# Designing a minibinder against a Lactobacillaceae DUF1048 protein

A surface that mixes greasy and charged side chains poses an awkward problem: a binder must cover the first kind without stranding the second away from water or a polar partner. The mostly helical site on this target, a DUF1048 domain-containing protein from Lactobacillaceae, was such a surface.

Target sequence: MENFFKKIIGDKKEYKAFKKQAAELPSPYKETFEALEKYMWNFAKGDGFLKVQQEMLEIFQENAEEQVPVKNIIGDDPVKFCDDIMSQYPDDLWLITSQNKLRNQIKTLI

Starting binder, 85 residues: SRAARIIRGLARIEAAGGPNPEDEDFLASARNYLIQLSDADLAKFMRDFYAVIKDLAAKSDDPAFKRRVKRFKIFLKEAGVELGQ

Co-folded model of the target and the binder:
Amino acid sequence: MENFFKKIIGDKKEYKAFKKQAAELPSPYKETFEALEKYMWNFAKGDGFLKVQQEMLEIFQENAEEQVPVKNIIGDDPVKFCDDIMSQYPDDLWLITSQNKLRNQIKTLI
Amino acid sequence: SRAARIIRGLARIEAAGGPNPEDEDFLASARNYLIQLSDADLAKFMRDFYAVIKDLAAKSDDPAFKRRVKRFKIFLKEAGVELGQ
Repeated sequence: MENFFKKIIGDKKEYKAFKKQAAELPSPYKETFEALEKYMWNFAKGDGFLKVQQEMLEIFQENAEEQVPVKNIIGDDPVKFCDDIMSQYPDDLWLITSQNKLRNQIKTLI
Repeated sequence: SRAARIIRGLARIEAAGGPNPEDEDFLASARNYLIQLSDADLAKFMRDFYAVIKDLAAKSDDPAFKRRVKRFKIFLKEAGVELGQ
């Protein structure tokens, strides 16, 4: 388990740096981002979940710097916005990996 | 508790000498739990895990497992985790 905990300690440093950057977002970008992050954690599986969160943070940082209204960042449906981002990392999602497990199981029976 | 259940699973994997493919989902879930802990709570988790594998190693006849537990103690000290008692 030494390597498992080494990786967690390293990833935790990255996660803490990410949380600090997210906390530095001005309102209302900060509160919006935090709500989206909380939603997305429900679906996270693999090591790449931090990449999903980092991509979303970059979008918010760039648009906050340009004072783009939040509605123009996320559109009319915040769930669709999160799903579009998460779809770029299918191997890191519980739902997608569960679907693929089912598909592979059935293939061996037919 | 969730922490205790995760500790038992990790201890089983450590005693077995490492994960098998069936452990992948468990390890992913454990990782997501641990990465979100505070530094203090992660340190406590690692101390509690060490206490469990230390007790298992004391009862084990497997010299490789005993060596891995001794190595893990060194790792905790190198990581700055205070073992106490």

All structures and binding effects described here were predicted by computation, and none was measured. Each step made one or more swaps in the parent, the best design up to that point. Residues belong to the binder unless marked as the target's.

## Step 1: p.Leu27Phe + p.Ile35Ala + p.Ser38Leu + p.Phe75Val

In helix 2, Leu27 touched target Phe4, and Ile35 lay against target Asp11, Lys12 and Tyr15. Loop residue Ser38 grazed target Lys12, while Phe75 in helix 4 covered target Glu2, Phe5 and Lys6. Predicted binding was much weaker, and the variant could not be placed reliably. Shrinking two interface side chains may have removed too much packing.

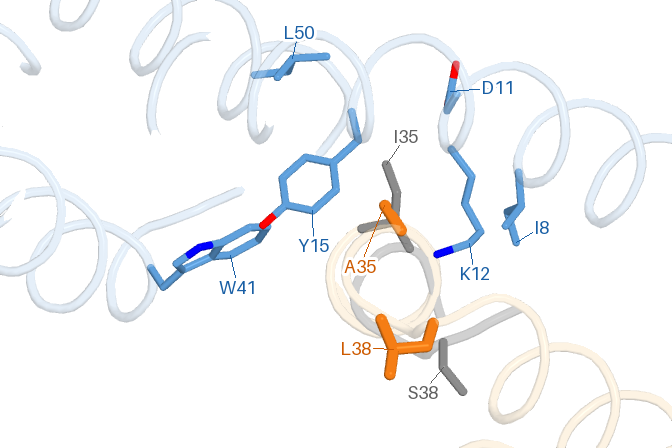
The p.Ile35Ala + p.Ser38Leu swaps, with old side chains gray, new ones orange, and target residues including Asp11, Lys12 and Tyr15 blue. Here and below, any dashes link polar atoms that lie close in one sampled model; the description keeps to bonds found in a majority of the models.

## Step 2: p.Ala28Glu + p.Arg31Trp + p.Ala40Lys + p.Met46Leu

On helix 2, Ala28 touched target Lys45 and Trp94, and Arg31 formed salt bridges with target Asp11 and Asp47. On helix 3, Ala40 had no steady contact and Met46 met target Phe5 and Ile9. The modelled interaction was essentially unchanged, so the parent stayed. Trp31 packed broadly and Glu28 paired with target Lys45, but positions 28 and 46 lost target Trp94 and Ile9, respectively. Gains and losses may have cancelled.

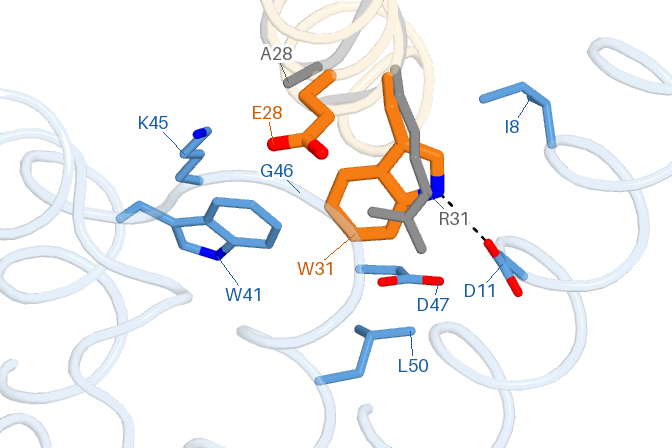
The p.Ala28Glu + p.Arg31Trp swaps beside target Asp11, Trp41, Lys45 and Asp47.

## Step 3: p.Gln36Ser + p.Ser38Thr + p.Leu42Asp + p.Phe49Ile

Gln36 rested on target Tyr15 and Trp41, and Ser38 brushed target Lys12. In helix 3, Leu42 met target Ile8 and Lys12, and Phe49 met target Met1 and Phe5. The variant was a far poorer predicted binder, with no dependable bound arrangement. A carboxylate beside target Ile8 was plausibly costly, although no swap was isolated.

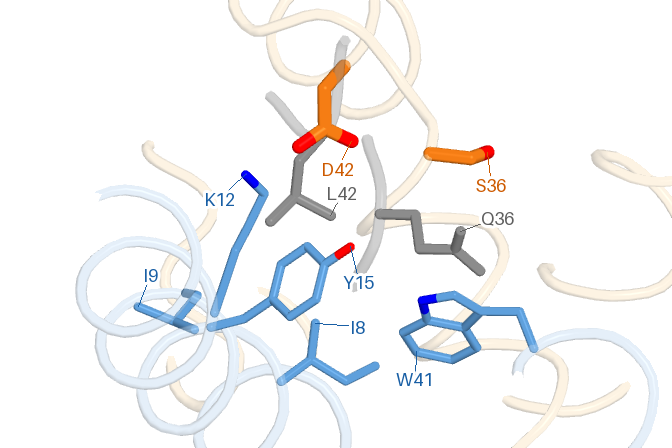
The p.Gln36Ser + p.Leu42Asp swaps, overlaid on the parent's pose, near target Ile8, Lys12, Tyr15 and Trp41.

## Step 4: p.Asn32Ala

Asn32 in helix 2 touched target Trp41 and hydrogen-bonded to the backbone of target loop residues Ala44 and Lys45. The swap was computed to be unfavorable. Ala32 merely touched target Ala44, suggesting that the amide's hydrogen bonds had helped hold the loop.

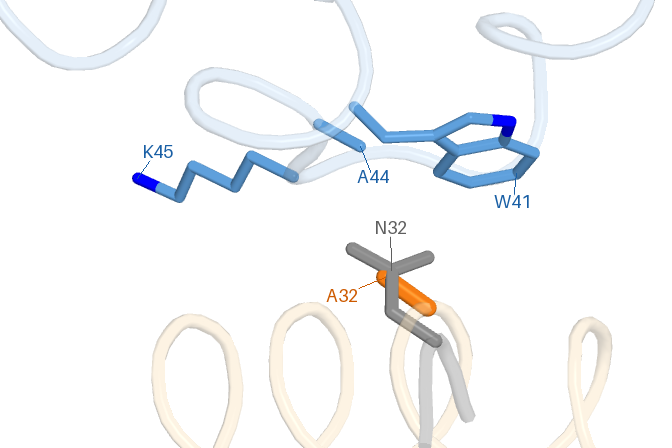
The p.Asn32Ala swap beside target Trp41, Ala44 and Lys45.

## Step 5: p.Arg31His

Besides its salt bridges, Arg31 touched target Phe4 and sat near the like charge of target Lys7. Predicted binding hardly moved, and the parent was retained. His31 contacted target Ile8 and Asp47 and hydrogen-bonded to target Asp11. These contacts, with less repulsion, perhaps offset the lost salt bridges.

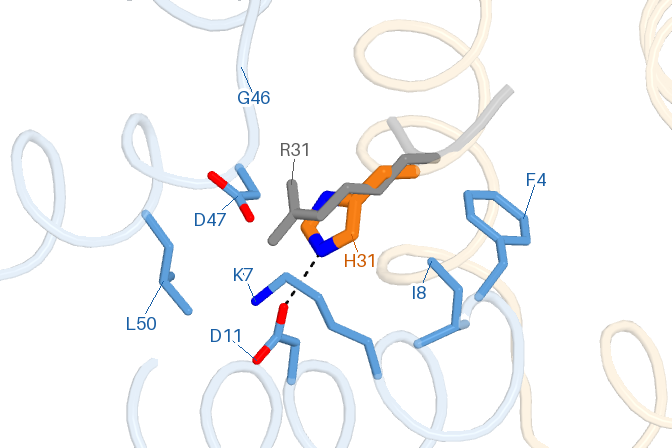
The p.Arg31His swap among target Lys7, Ile8, Asp11 and Asp47.

## Step 6: p.Asp25Trp + p.Leu27Trp + p.Leu34Met + p.Met46Ile

Asp25 in helix 2 paired with target Lys45 and Lys101. Both leucines touched target Phe4, Leu34 also reached target Ile8, and Met46 met target Phe5 and Ile9. The set was computed to be roughly neutral and was not kept. Trp27 added target Met1 and Met34 added target Phe5, possibly balancing lost contacts, while Glu24 took over the pairing with target Lys45.

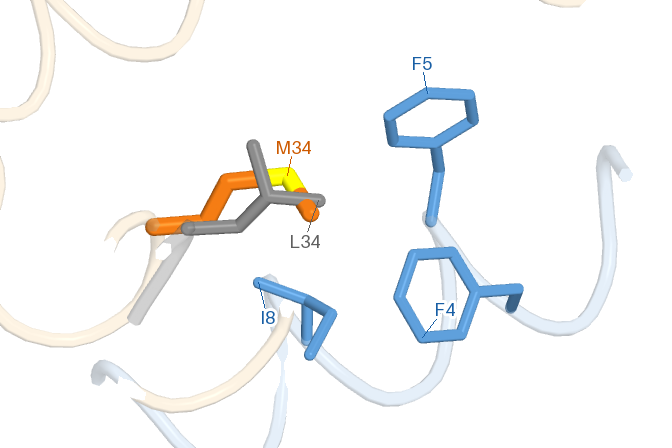
The p.Leu34Met swap against target Phe4, Phe5 and Ile8.

## Step 7: p.Asp39Ala + p.Leu42Ile + p.Phe45Trp + p.Phe72Asp

Asp39 in helix 3 bridged target Lys12 and Lys16, Leu42 touched target Ile8 and Lys12, and Phe45 met target Phe5. Phe72 in helix 4 covered target Met1, Glu2 and Phe5. The modelled interaction got weaker. Trp45 kept its contact, but Ala39 lost the salt bridges, Ile42 lost target Ile8, and Asp72 scarcely reached the target. Any of these losses could have contributed.

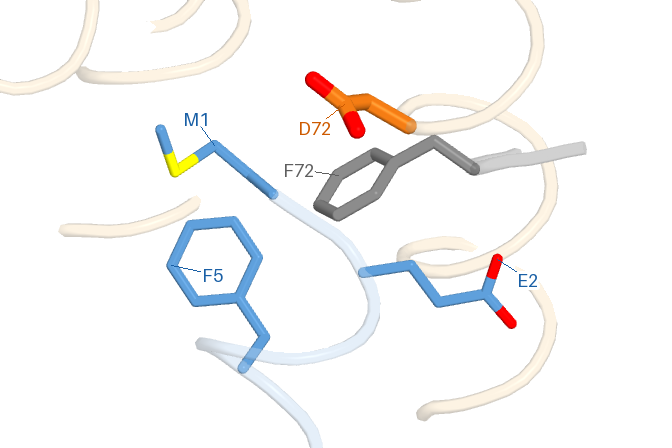
The p.Phe72Asp swap near target Met1, Glu2 and Phe5.

## Step 8: p.Arg31Trp

The parent, still the starting design, paired Arg31 with target Asp11 and Asp47. With tryptophan there, predicted binding was much stronger, and this variant became the parent. Trp31 lay against target Ile8, Asp11, Trp41, Gly46, Asp47 and Leu50, and hydrogen-bonded to that Asp11. Indole probably suited this mixed pocket because it offers both a broad nonpolar face and an NH donor. In hindsight, the companion swaps in step 2 had apparently masked this benefit.

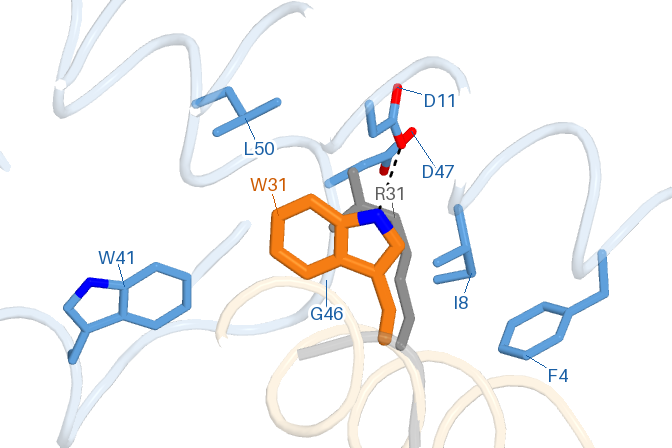
The p.Arg31Trp swap among target Ile8, Asp11, Trp41, Asp47 and Leu50.

## Step 9: p.Asp25Val + p.Leu34Trp + p.Ser38Gln + p.Asp39Gln

Asp25 paired with target Lys45, and Asp39 with target Lys12 and Lys16. Leu34 touched target Phe4 and Ile8, while Ser38 skimmed target Lys12. The combination was computed to be strongly unfavorable. Trp34 added target Phe5, but both aspartates' salt bridges disappeared. Lost charge pairing, or crowding by the larger ring, may have been responsible.

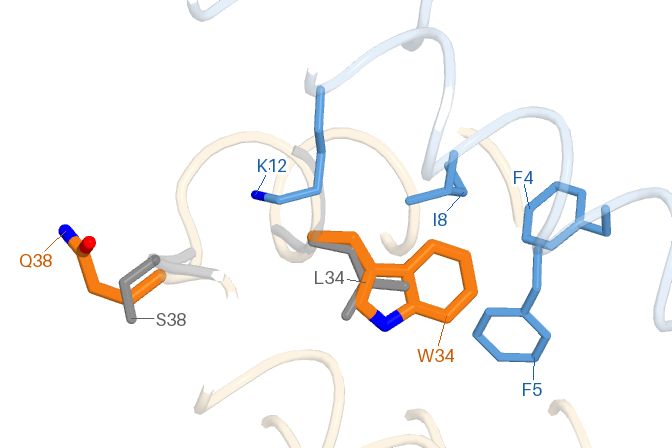
The p.Leu34Trp + p.Ser38Gln swaps beside target Phe4, Phe5, Ile8 and Lys12.

## Step 10: p.Trp31Glu

Trp31 filled the pocket lined by target Ile8, Asp11, Trp41 and Asp47. Glutamate made a far poorer predicted binder. Glu31 gained a salt bridge to target Lys7 but sat near both aspartates, so repulsion probably compounded the loss of ring packing.

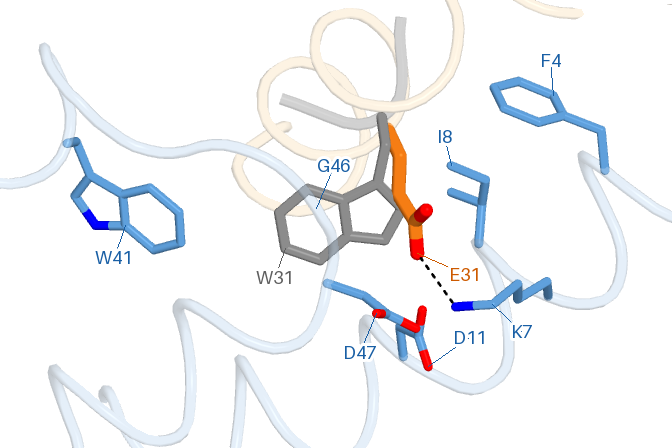
The p.Trp31Glu swap among target Lys7, Asp11, Trp41 and Asp47.

## Step 11: p.Leu27Tyr + p.Asn32Phe + p.Ile35Met + p.Gln36Val

Leu27 touched target Phe4, Asn32 now bonded to the backbone of target Ala44 and Gly46, and Ile35 and Gln36 both reached target Trp41. Predicted binding was weaker. Tyr27 and Met35 largely preserved their predecessors' contacts, but Val36 disengaged. Phe32 lay against target Trp41 and Ala44 without hydrogen bonds, a likely cost given step 4.

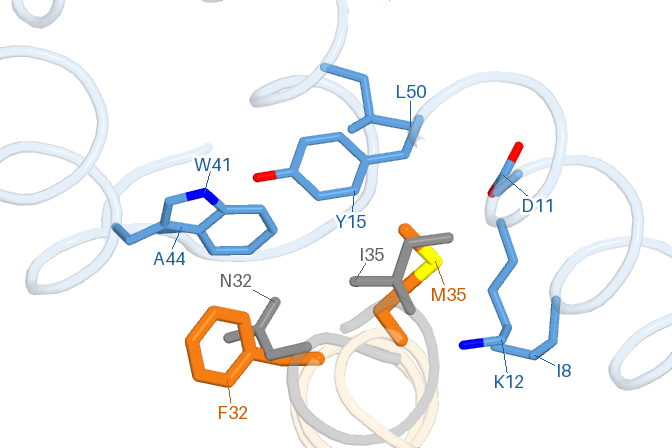
The p.Asn32Phe + p.Ile35Met swaps near target Lys12, Tyr15, Trp41 and Ala44.

## Step 12: p.Trp31His + p.Gln36Arg + p.Met46Gln + p.Gly84Asn

Trp31 occupied its pocket, Gln36 touched target Trp41, Met46 touched target Phe5, and loop residue Gly84 had no lasting contact. The modelled interaction weakened. Arg36 added target Tyr15, while His31 kept the hydrogen bond but missed target Trp41, Gly46 and Leu50. The smaller ring was a likely contributor.

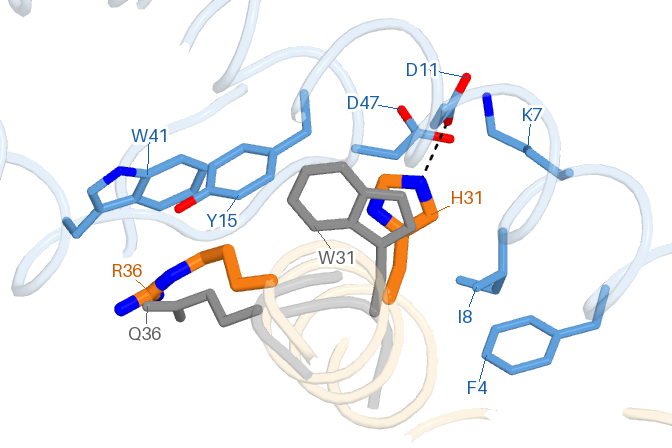
The p.Trp31His + p.Gln36Arg swaps beside target Asp11, Tyr15, Trp41 and Asp47.

## Step 13: p.Leu37Met

Loop residue Leu37 hydrogen-bonded through its backbone to target Lys12. Predicted binding stayed about level, and the swap was dropped. Met37 made the same bond, which presumably depended little on the side chain.

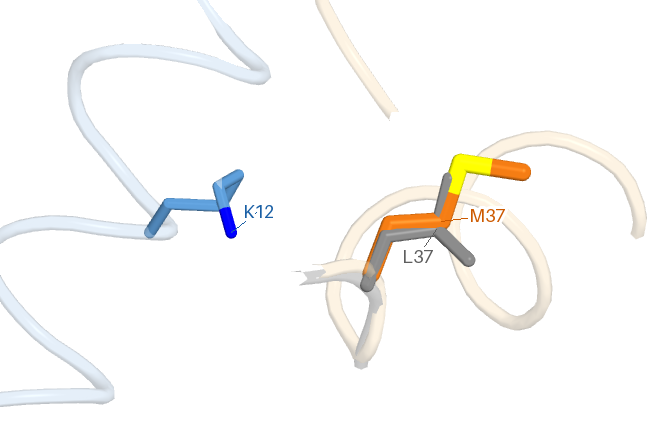
The p.Leu37Met swap beside target Lys12.

## Step 14: p.Ser29Ala + p.Ile35Val + p.Gln36Arg + p.Leu42Phe

Ser29 in helix 2 grazed target Trp94, and Ile35 touched target Asp11, Lys12, Tyr15 and Trp41. Gln36 met target Trp41, and Leu42 met target Ile8 and Lys12. The variant was a better predicted binder and became the parent. Ala29 settled against target Trp94, Arg36 covered the target Tyr15 and Trp41 that Val35 gave up, and Phe42 extended to target Phe5 and Ile9. Broader nonpolar packing probably helped, but no single swap could be credited.

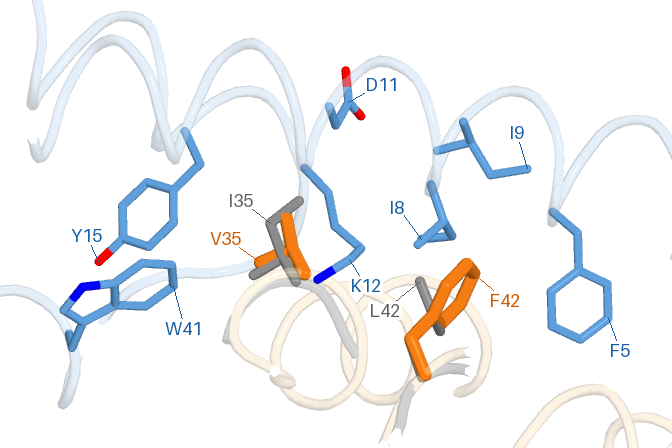
The p.Ile35Val + p.Leu42Phe swaps against target Phe5, Ile8, Ile9, Asp11 and Lys12.

## Step 15: p.Trp31His + p.Asn32Leu + p.Asp39Thr + p.Phe75Glu

Trp31 held its pocket, Asn32 the target loop, and Asp39 target Lys12 and Lys16. Phe75 covered target Glu2, Phe5, Lys6 and Ile9. The modelled interaction got much weaker. His31 reached less of the pocket, Leu32 traded hydrogen bonds for packing, Thr39 made only a hydrogen bond to target Lys16, and Glu75 faced the like charge of target Glu2. Several penalties probably accumulated.

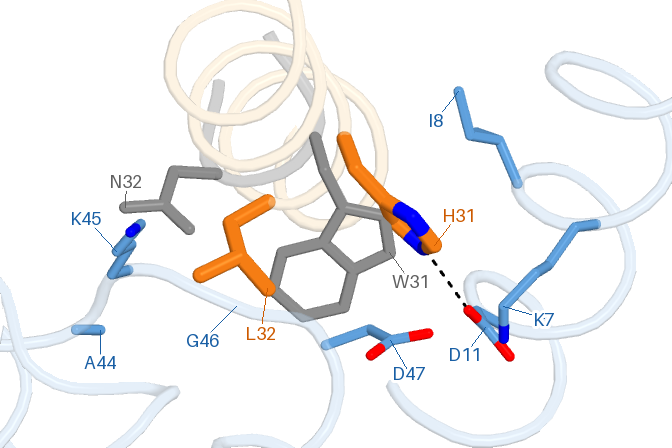
The p.Trp31His + p.Asn32Leu swaps near target Asp11, Ala44, Gly46 and Asp47.

## Step 16: p.Asn32Ala + p.Leu37Met + p.Ser38Thr + p.Asp55Glu

Asn32 bonded to target Ala44 and Gly46, Leu37 and Ser38 adjoined target Lys12, and Asp55 in helix 3 lacked a steady target partner. These swaps were computed to be unfavorable. Ala32 lost the hydrogen bonds while contacts at the other swapped positions were unchanged, again implicating the missing amide.

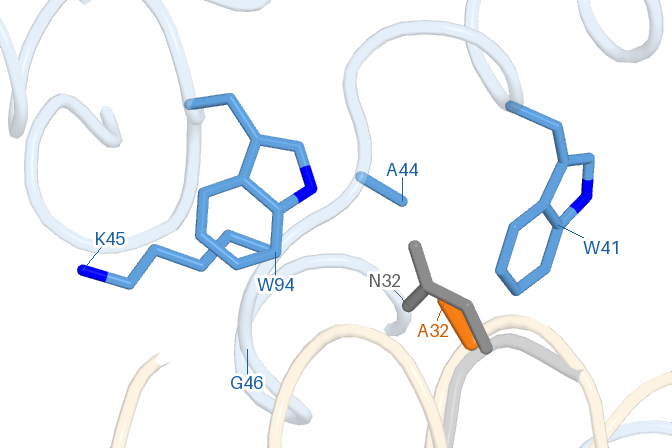
The p.Asn32Ala swap near target Trp41, Ala44 and Gly46.

## Step 17: p.Ala28Ile + p.Ala30Val + p.Trp31Ile + p.Val35Trp

Along helix 2, Ala28 touched target Lys45 and Trp94, Ala30 brushed target Phe4, Trp31 filled its pocket, and Val35 met target Asp11 and Lys12. Predicted binding was far weaker. Ile28 kept the same partners, but Val30 and Ile31 touched only target Phe4. Trp35 reached target Trp41 and Leu50, yet apparently could not replace the ring lost from position 31.

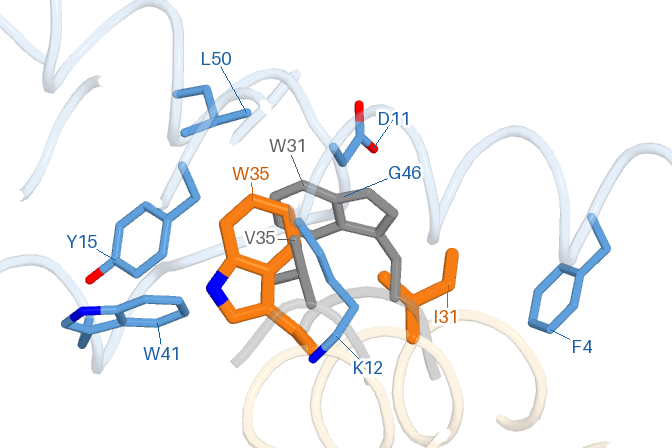
The p.Trp31Ile + p.Val35Trp swaps among target Phe4, Asp11, Tyr15, Trp41 and Leu50.

## Step 18: p.Ile13Leu

Ile13 in helix 1 rested on target Met1. The swap was computed to be about neutral, leaving the parent in place. Leu13 only grazed that methionine, suggesting the contact contributed little.

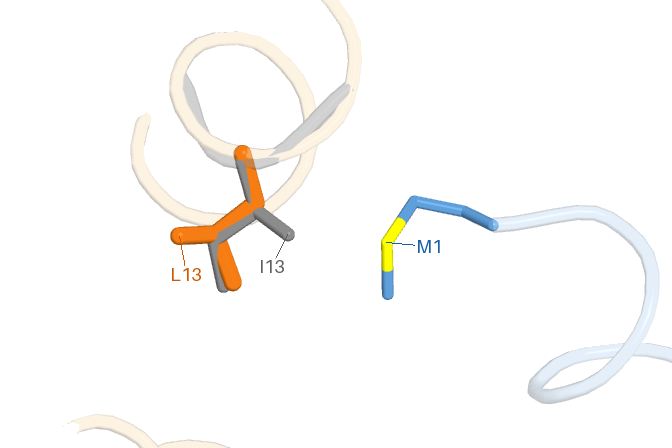
The p.Ile13Leu swap beside target Met1.

## What the target wanted from a binder

The best design came from step 14 and was a far better predicted binder than the start, with a confidently modelled interface. It carried p.Ser29Ala + p.Arg31Trp + p.Ile35Val + p.Gln36Arg + p.Leu42Phe.

Final sequence: SRAARIIRGLARIEAAGGPNPEDEDFLAAAWNYLVRLSDADFAKFMRDFYAVIKDLAAKSDDPAFKRRVKRFKIFLKEAGVELGQ

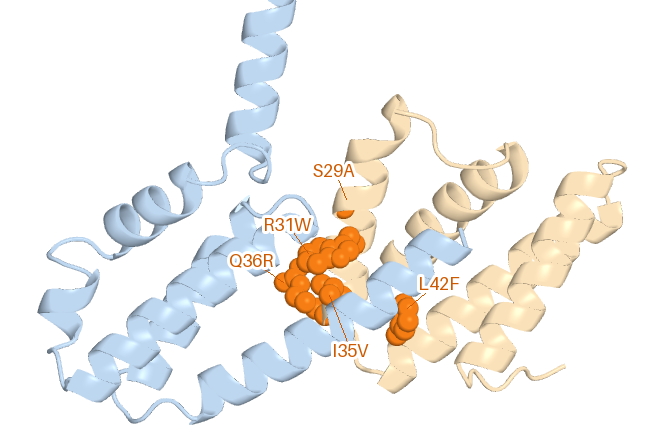
The whole final complex, with the target pale blue, the binder pale orange, and side chains that differ from the start as orange spheres.

The predictions most clearly favored two neighbors on helix 2, each tested by single swaps: tryptophan at 31, filling the mixed pocket and bonding to target Asp11, and asparagine at 32, bonding to the target loop's backbone.

Evidence elsewhere came mainly from combined swaps and was less certain. It favored large nonpolar side chains at 42, 72 and 75 around target Phe5, and aspartate at 39 facing target Lys12 and Lys16. Ala29, Val35, Arg36 and Phe42 were favored as a set, while positions 13 and 37 tolerated conservative changes.

The predictions argued against replacing Trp31 with smaller side chains, trading Asn32's hydrogen bonds for nonpolar contact, or placing acids at 31, 42, 72 or 75, where the target presented greasy surface or negative charges of its own.